Designing an antibody Fv against a Pseudomonas DUF3077 protein

The target is a DUF3077 domain-containing protein from Pseudomonas, or possibly one domain of it. Its sequence is: MVASENISEMTMKKLVPDPPVTDLTYQAAKSQATQVMDILSNTILQYLDAEAPDLRSTLLENMSTQTALLHALLAHIKAQEAQA

The site is mostly helical and mixes exposed hydrophobic side chains with polar and acidic ones. The binder is an antibody Fv, numbered sequentially along each chain, and it starts as: VH: EVQLQESGPSLVKPSQTLSLTCSVTGDVSKVRILSWIRKFPGNKLEYMGYIFKEDFTFYHPSLKSRISITRDTSKNQHYLQLSSVTTEDTATYYCANFSLSYWGEGTLVTVSA VL: DIVLTQSPATLSVTPGDSVSLSCRASQSVQMFLHWYQQKSHESPRLLIKYTDYRASGIPSRFSGSGSGTDFTLSINSVETEDFGMYFCQQAYLFPWTFGGGTKLEIK

Co-folded model of the target and the binder:
């Protein structure tokens, strides 16, 4: 079969930036953290099911970004609780 | 190469439990997470849920009080149970892998008195 | 739940025409958008995964593009075997959801 699987195009996908975490209210940050946890869980399961190396690499990059966002959200929530 | 095949009754009465089996043959390692999907009359598709390992399940929120997805790894079989069915549960039921790249042939289940 | 809106509902074309099918999401699904074909009396067939990655065995006349909320399936030079239903599906957030479909039919 031809090598036209568009592997290089997969590695160039750009993630859409989210609003800065520091602008979120306490309740918005908690809601977004829950949603990011669900997205991350879903992405992990897709990674476990994936076979193509370039797809697995892309999914890991998405998981890394999702993990970083979750960490920032949790830090923000912790800071807000300390202020209460 | 992997093959998925749904089996079970094609007619179920209202209030009964719909029970289906998905048999996986061939390269079973390609179906580590098993999904159930249904297609209603009118071409509406609904992802019903999945099972990973013995106890990691996800169920669509609208079904969570009525659905059970289980498996028997020794038989390479997965089971769908949907309790308290109504005519609105009439659909073609499919099993598939998690990425939805391998699908069974589908089985039409009619819920009718 | 993330709503996927496909347009047009029906697309009537002559073999050899090039067509584009639209899928729009009610919120961003990033790259996690897949396309399926379903012909009468058949199971769905995965065409495009993750926006633009052609599934194994899918002819090169099928391609996908888009990101976030706006996605397109393109069929370059439609062949007679291409008529049928086309569905988009998001795999970003549970519950996973499908679009309502576009019927591609012969003019």
């Amino acid at each position: 079969m031809v090598a036209s699987e568009n592997i290089s195009e997969m590695t160039m996908k750009k993630l859409v930036p989210d609003p800065p975490v520091t602008d979120l209210t306490y309740q918005a940050a908690k809601s977004q953290a829950t949603q990011v946890m669900d997205i991350l869980s879903n992405t992990i399961l897709q990674y476990l099911d994936a076979e193509a190396p370039d797809l697995r690499s892309t999914l890991l990059e998405n998981m890394s970004t999702q993990t970083a966002l979750l960490h920032a959200l949790l830090a923000h929530i912790k800071a807000q609780e300390a202020q209460a | 190469e992997v093959q998925l095949q749904e089996s079970g009754p094609s007619l179920v009465k209202p209030s009964q439990t719909l029970s289906l089996t998905c048999s996986v043959t061939g390269d079973v390692s390609k179906v580590r997470i098993l999904s159930w999907i249904r297609k209603f009359p009118g071409n509406k598709l609904e992802y019903m849920g999945y099972i990973f390992k013995e106890d990691f399940t996800f169920y669509h929120p609208s079904l969570k009080s009525r659905i059970s997805i289980t498996r028997d790894t020794s038989k390479n079989q997965h089971y769908l149970q949907l309790s308290s069915v109504t005519t609105e549960d009439t659909a073609t039921y499919y099993c598939a892998n998690f990425s939805l790249s391998y699908w069974g042939e589908g089985t039409l289940v009619t819920v009718s008195a | 739940d993330i709503v996927l809106t496909q347009s047009p509902a029906t697309l009537s074309v002559t073999p050899g025409d090039s067509v584009s099918l639209s899928c729009r999401a009610s919120q961003s699904v990033q790259m996690f958008l897949h396309w399926y074909q379903q012909k009468s009396h058949e199971s769905p067939r995965l065409l495009i995964k993750y926006t633009d990655y052609r599934a194994s065995g899918i002819p090169s006349r099928f391609s996908g593009s888009g990101s976030g909320t706006d996605f397109t399936l393109s069929i370059n030079s439609v062949e007679t075997e291409d008529f049928g239903m086309y569905f988009c599906q998001q795999a970003y957030l549970f519950p996973w959801t499908f679009g309502g479909g576009t019927k591609l039919e012969i003019k």

At the outset, the heavy chain covers target L45, L48, D49 and E51, the light chain covers target I39, N42 and the stretch from D54 to N62, and both meet target Q46. All structures here are computed, and each effect on binding is a judgment drawn from the modelled interface, with nothing measured. Each variant is compared with its parent, the best design so far.

Heavy-chain Y50H/light-chain L93G may render the binder less potent than the parent in predicted binding. The tyrosine rests on target L45, which histidine only grazes, and glycine gives up the leucine's contacts with target Q35 and I39. Heavy-chain F52 also loses target L45. Reduced hydrophobic burial is a likely cause, though neither mutation can be blamed alone.

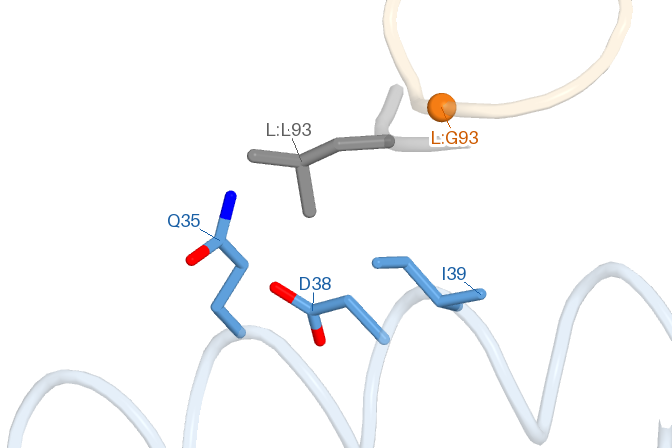
Light-chain L93G beside target Q35, D38 and I39, with the old side chain gray, the new one orange and target residues blue. Each close-up shows one of several predicted models, with close polar atoms joined by dashes; only those that persist from model to model count as bonds in the text.

The light-chain L93V variant is predicted to keep roughly its affinity. Valine still lies against target I39 but no longer reaches Q35, so a shorter hydrophobic side chain seems adequate at this CDR-L3 position. A tie leaves the parent unchanged.

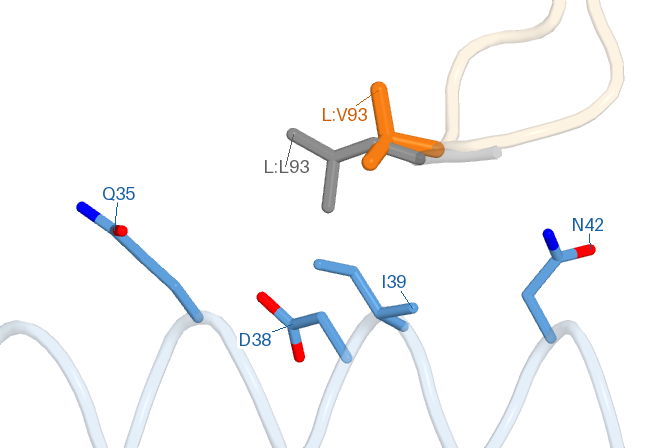
Light-chain L93V with target Q35, D38, I39 and N42.

If light-chain Y50G is tested, it is expected to come out far behind the parent. This CDR-L2 tyrosine hydrogen-bonds to target Q46 and lies against Q46, L55 and L59. With glycine, the binder cannot be placed reliably. Tyrosine probably suits this mixed surface by offering both a broad ring and a hydroxyl.

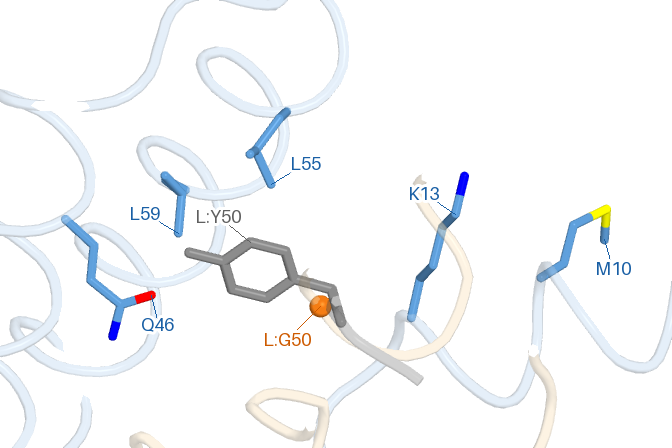
Light-chain Y50G with target residues including Q46, L55 and L59.

If light-chain Y53Q is introduced, the computed verdict for binding is little change. The tyrosine hydrogen-bonds to target D54, whereas glutamine finds no lasting partner. That bond appears dispensable, perhaps because water can satisfy the aspartate just as well.

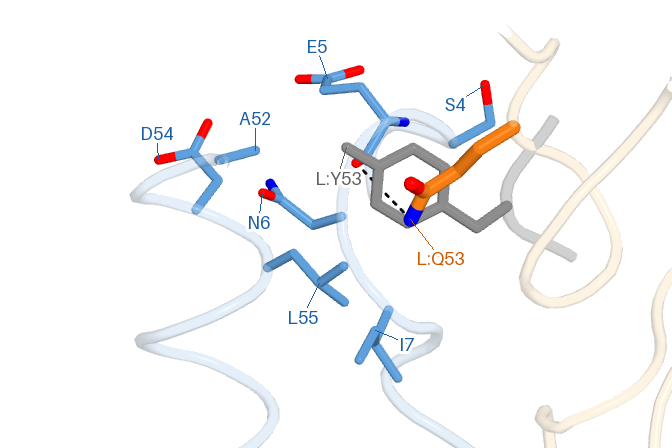
Light-chain Y53Q with target residues including A52, D54 and L55.

Heavy-chain F98N may render the binder far less potent than the parent, according to the prediction. In CDR-H3, the phenylalanine spans target L45, Q46 and D49, and with asparagine no dependable binding arrangement emerges. A small polar amide is presumably a poor cover for the target's leucine.

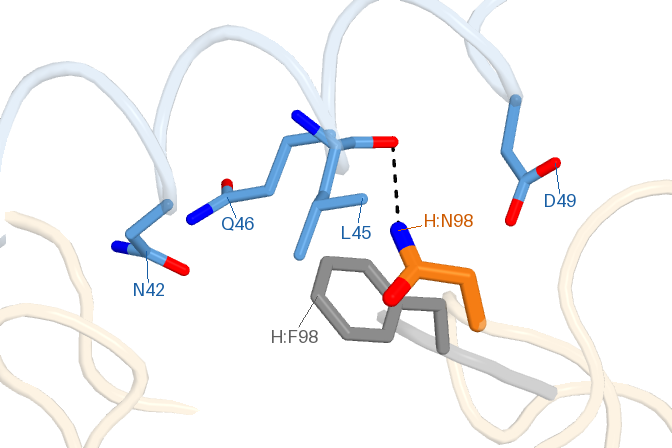
Heavy-chain F98N with target N42, L45, Q46 and D49.

The light-chain A91S variant gains predicted affinity. The alanine in CDR-L3 hydrogen-bonds to target N42 and Q46 through its backbone. Serine keeps those bonds and adds a side-chain bond to target Q46, while light-chain Y53 settles against target L55. The gain plausibly comes from supplying a polar partner with very little extra bulk. This variant becomes the parent.

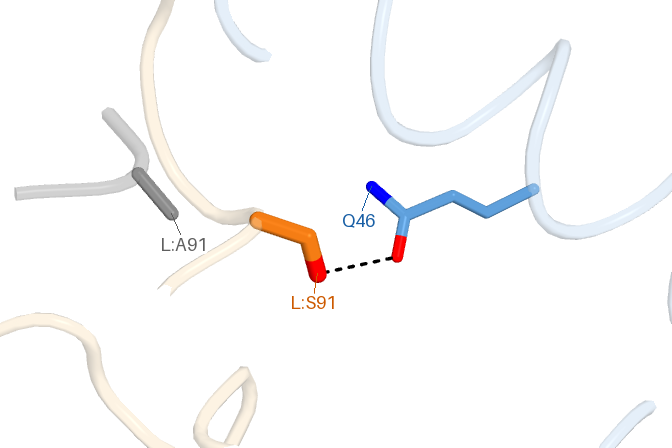
Light-chain A91S with target Q46.

If light-chain S91F is tested, it should fall far behind the parent in modelled binding. Phenylalanine removes the hydroxyl that bonds to target Q46, and the complex is no longer predicted with confidence. Since alanine also lacks that hydroxyl and is accommodated, crowding by the ring is the likelier problem.

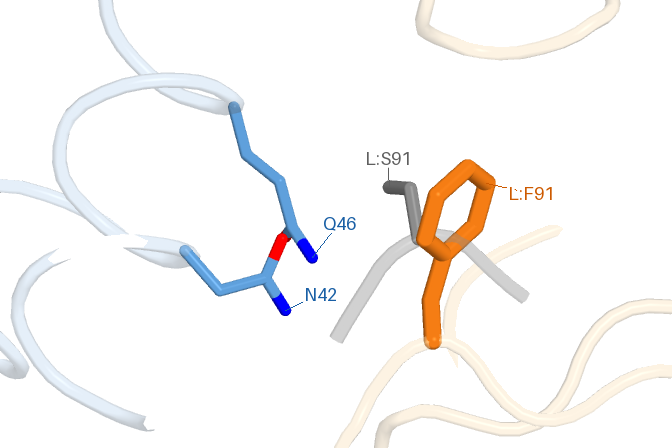
Light-chain S91F with target N42 and Q46.

If heavy-chain R32K is introduced, binding is expected to stay about the same. This CDR-H1 arginine bonds to the backbone of target L48 in the starting model, but has no stable contact in the current parent, and lysine makes none either. Exchanging positive side chains at a loosely engaged position seems to matter little, and arginine stays.

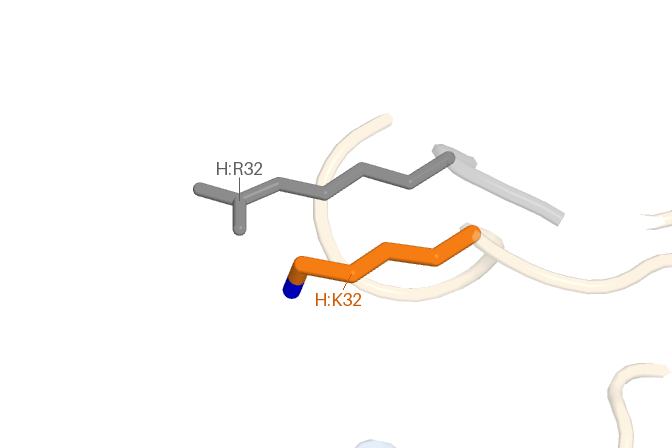
Heavy-chain R32K, with no target residue near enough to be drawn.

Heavy-chain S99T may leave the binder about as potent as the parent in predicted binding. Serine bonds to target D49 through both backbone and side chain. Threonine keeps the side-chain bond, loses the backbone one, and presses against target Q46 and D49. The changes may offset each other, and serine is retained.

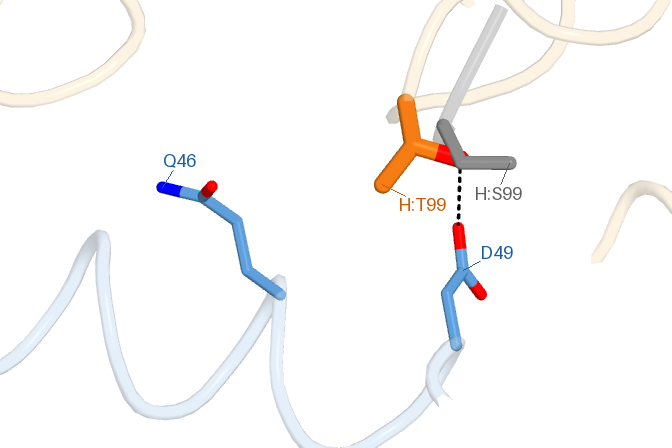
Heavy-chain S99T with target Q46 and D49.

The heavy-chain K30S/F98W variant suffers a large loss of predicted affinity. Serine forfeits the lysine's salt bridge to target E51, and tryptophan touches target L45 and Q46 but misses D49. The binder shifts, and heavy-chain Y50 comes away from target L45. An oversized ring, the missing charge or both could be responsible.

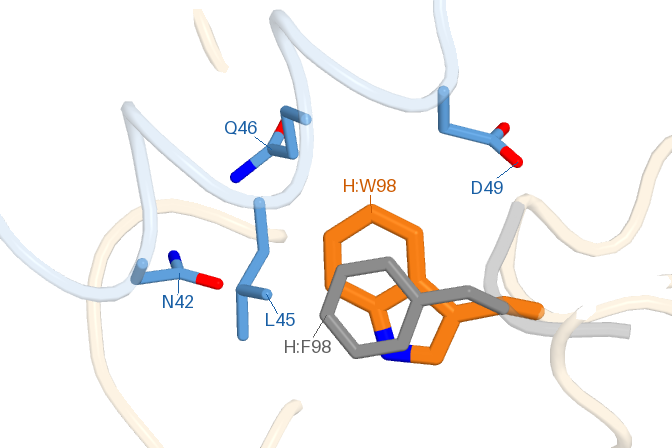
Heavy-chain F98W with target N42, L45, Q46 and D49.

If light-chain W96F is tested, it is predicted to come out ahead of the parent. The CDR-L3 tryptophan hydrogen-bonds to target N42 and lies against N42 and Q46, while phenylalanine keeps only the packing against N42. Heavy-chain K30 gains packing with target E51, but several other contacts disappear. The contacts do not explain the improvement, though a smaller ring may fit more easily. The mutation joins light-chain A91S in the parent.

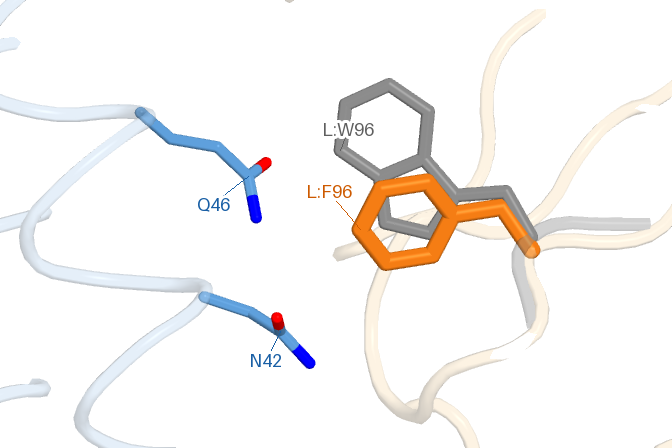
Light-chain W96F with target N42 and Q46.

If light-chain Y53F/Y92L is introduced, the modelled verdict is no real change. At position 53, phenylalanine keeps target L55 and trades the tyrosine's hydrogen bond, here to target T58, for packing against D54. At position 92, leucine preserves both the contact with target I39 and the backbone bond to N42. Neither tyrosine looks essential, but the parent keeps both.

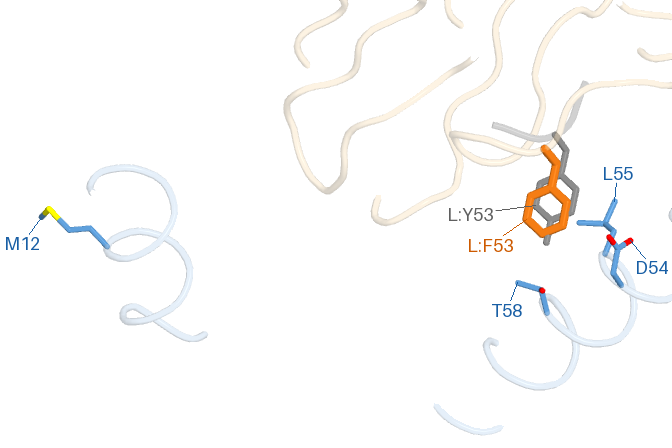
Light-chain Y53F with target M12, D54, L55 and T58.

Heavy-chain F98E is predicted to render the binder far less potent than the parent. The ring that covers target L45 and Q46 is gone, and no trustworthy placement of the binder remains. Glutamate would put a negative charge beside both a leucine and the acidic target D49, which is probably unfavorable on each count.

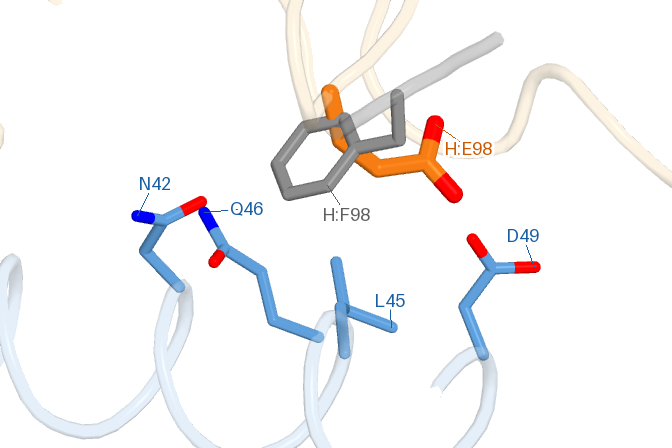
Heavy-chain F98E with target N42, L45, Q46 and D49.

The light-chain Y92R/L93H variant loses computed affinity. Arginine maintains the tyrosine's contact with target I39 and its backbone bond to N42. Histidine touches only target I39, where the leucine in this parent also reaches Q35 and D38, and light-chain Y53 loses its bond to target T58. Surrounding an isoleucine with more polar side chains may be costly, but the two effects cannot be separated.

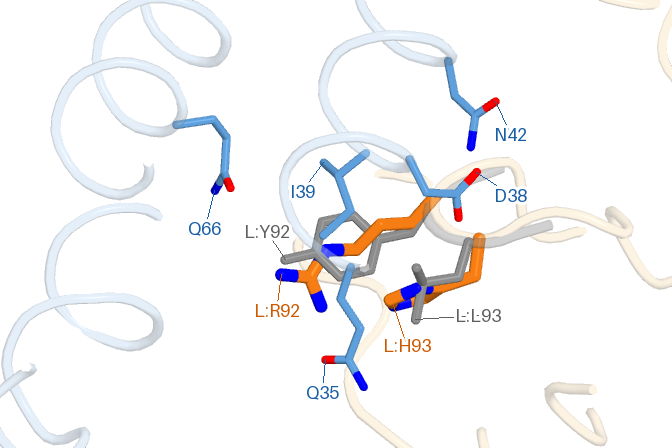
Light-chain Y92R/L93H with target Q35, D38, I39, N42 and Q66.

If heavy-chain F98L/light-chain L93S is tested, it should come out about level with the parent in predicted binding. The new leucine covers target L45 and Q46 as phenylalanine does, and also meets D49. Serine exchanges packing against target Q35, D38 and I39 for a hydrogen bond to D38. In this pairing at least, heavy-chain position 98 does not need an aromatic ring. Neither mutation is carried forward.

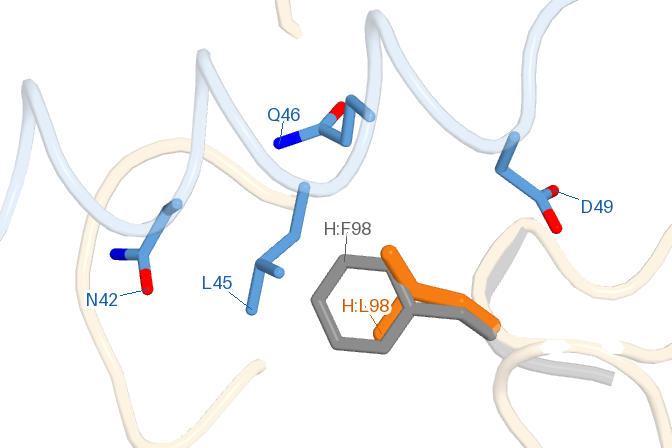
Heavy-chain F98L with target N42, L45, Q46 and D49.

If heavy-chain F58R/light-chain F32Y is introduced, the predicted verdict for binding is improvement. In CDR-H2, a phenylalanine with no consistent target contact becomes an arginine that forms a salt bridge with target D38. In CDR-L1, tyrosine keeps the ring against target T43 and Q46, gives up packing with L59 and N62, and hydrogen-bonds to T43, N62 and Q66. Both mutations supply partners for polar target groups, so either or both may account for the gain. Both enter the parent.

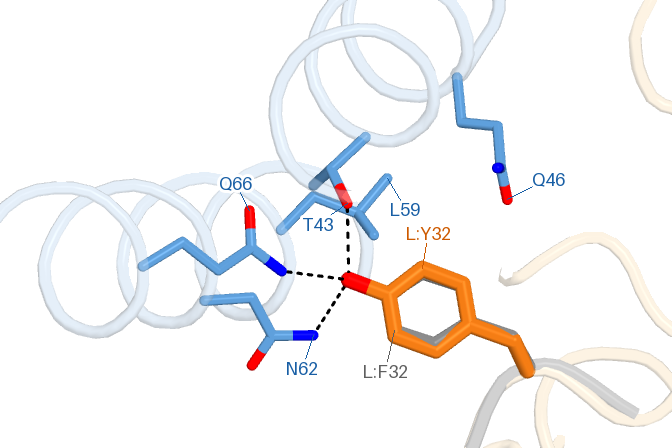
Light-chain F32Y with target T43, Q46, L59, N62 and Q66.

Heavy-chain I33V is expected to leave the binder about as potent as the parent. The CDR-H1 isoleucine sits against target L45, which the shorter valine only brushes. Other heavy-chain side chains still surround that leucine, which may explain the tolerance. Isoleucine stays.

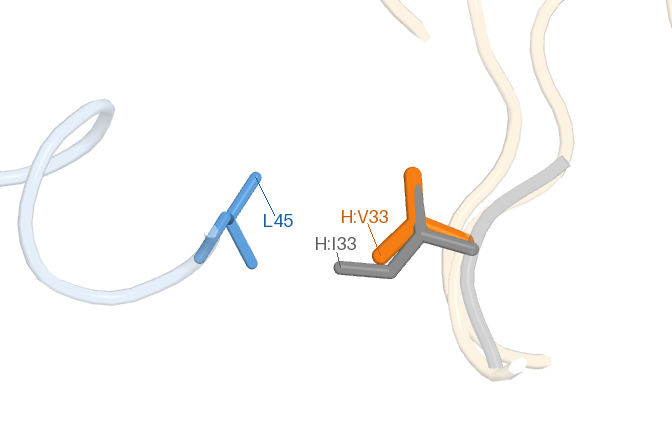
Heavy-chain I33V with target L45.

The heavy-chain F98A/light-chain L93F variant loses predicted affinity. Alanine retains contact with target D49 but not L45 or Q46, while the new light-chain phenylalanine meets target Q35 and I39 and misses D38. The binder moves, and heavy-chain F52 also parts from target L45. Uncovering that leucine is a plausible cause, although the light-chain mutation may contribute.

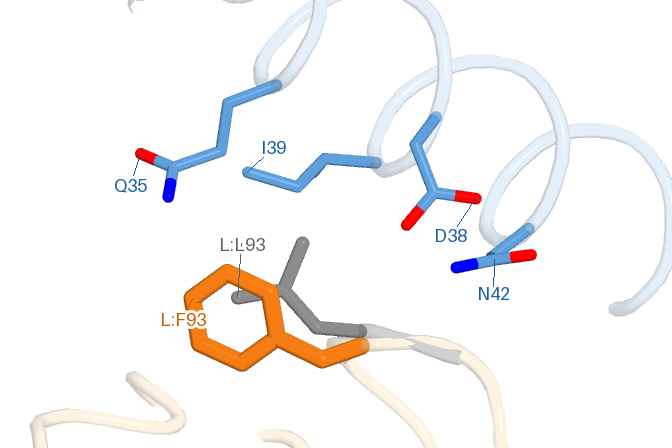
Light-chain L93F with target Q35, D38, I39 and N42.

The best design overall carries heavy-chain F58R and light-chain F32Y/A91S/W96F. It is predicted to bind far better than the start, and its interface is modelled with confidence. Its sequence is: VH: EVQLQESGPSLVKPSQTLSLTCSVTGDVSKVRILSWIRKFPGNKLEYMGYIFKEDFTRYHPSLKSRISITRDTSKNQHYLQLSSVTTEDTATYYCANFSLSYWGEGTLVTVSA VL: DIVLTQSPATLSVTPGDSVSLSCRASQSVQMYLHWYQQKSHESPRLLIKYTDYRASGIPSRFSGSGSGTDFTLSINSVETEDFGMYFCQQSYLFPFTFGGGTKLEIK

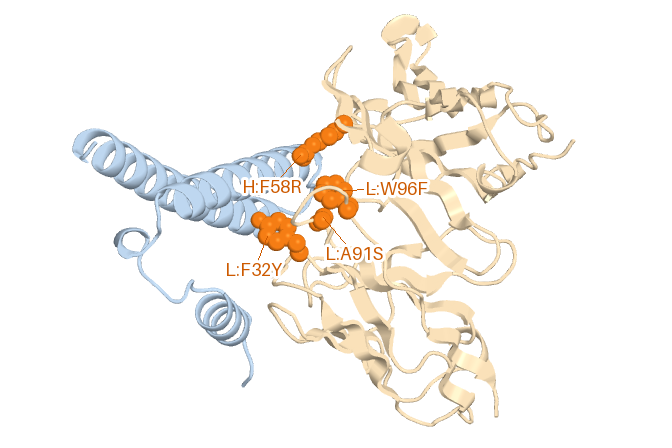
The final complex, with the target pale blue, the binder pale orange and the side chains that differ from the start as orange spheres.

Against this target, the predictions favor a hydrophobic cover over target L45 next to hydrogen-bonding partners for target Q46. Heavy-chain position 98 is central to the cover and suits phenylalanine, with leucine tolerated in one pairing, while heavy-chain I33, Y50 and F52 complete it. Around target Q46 and N42, the light chain does best with tyrosine at 50, a small serine at 91 and phenylalanine in place of tryptophan at 96.

Further out, the predictions favor the combination of light-chain Y32, facing target T43, N62 and Q66, and heavy-chain R58, facing target D38. Heavy-chain K30 and S99 supply a charge for target E51 and a hydroxyl for target D49, and light-chain Y92 and L93 cover target I39. There is some latitude at heavy-chain 32, 33 and 99 and light-chain 53, 92 and 93. The clearest things to avoid are a small polar or acidic residue at heavy-chain 98, removal of the side chain at light-chain 50, and a bulky ring at light-chain 91.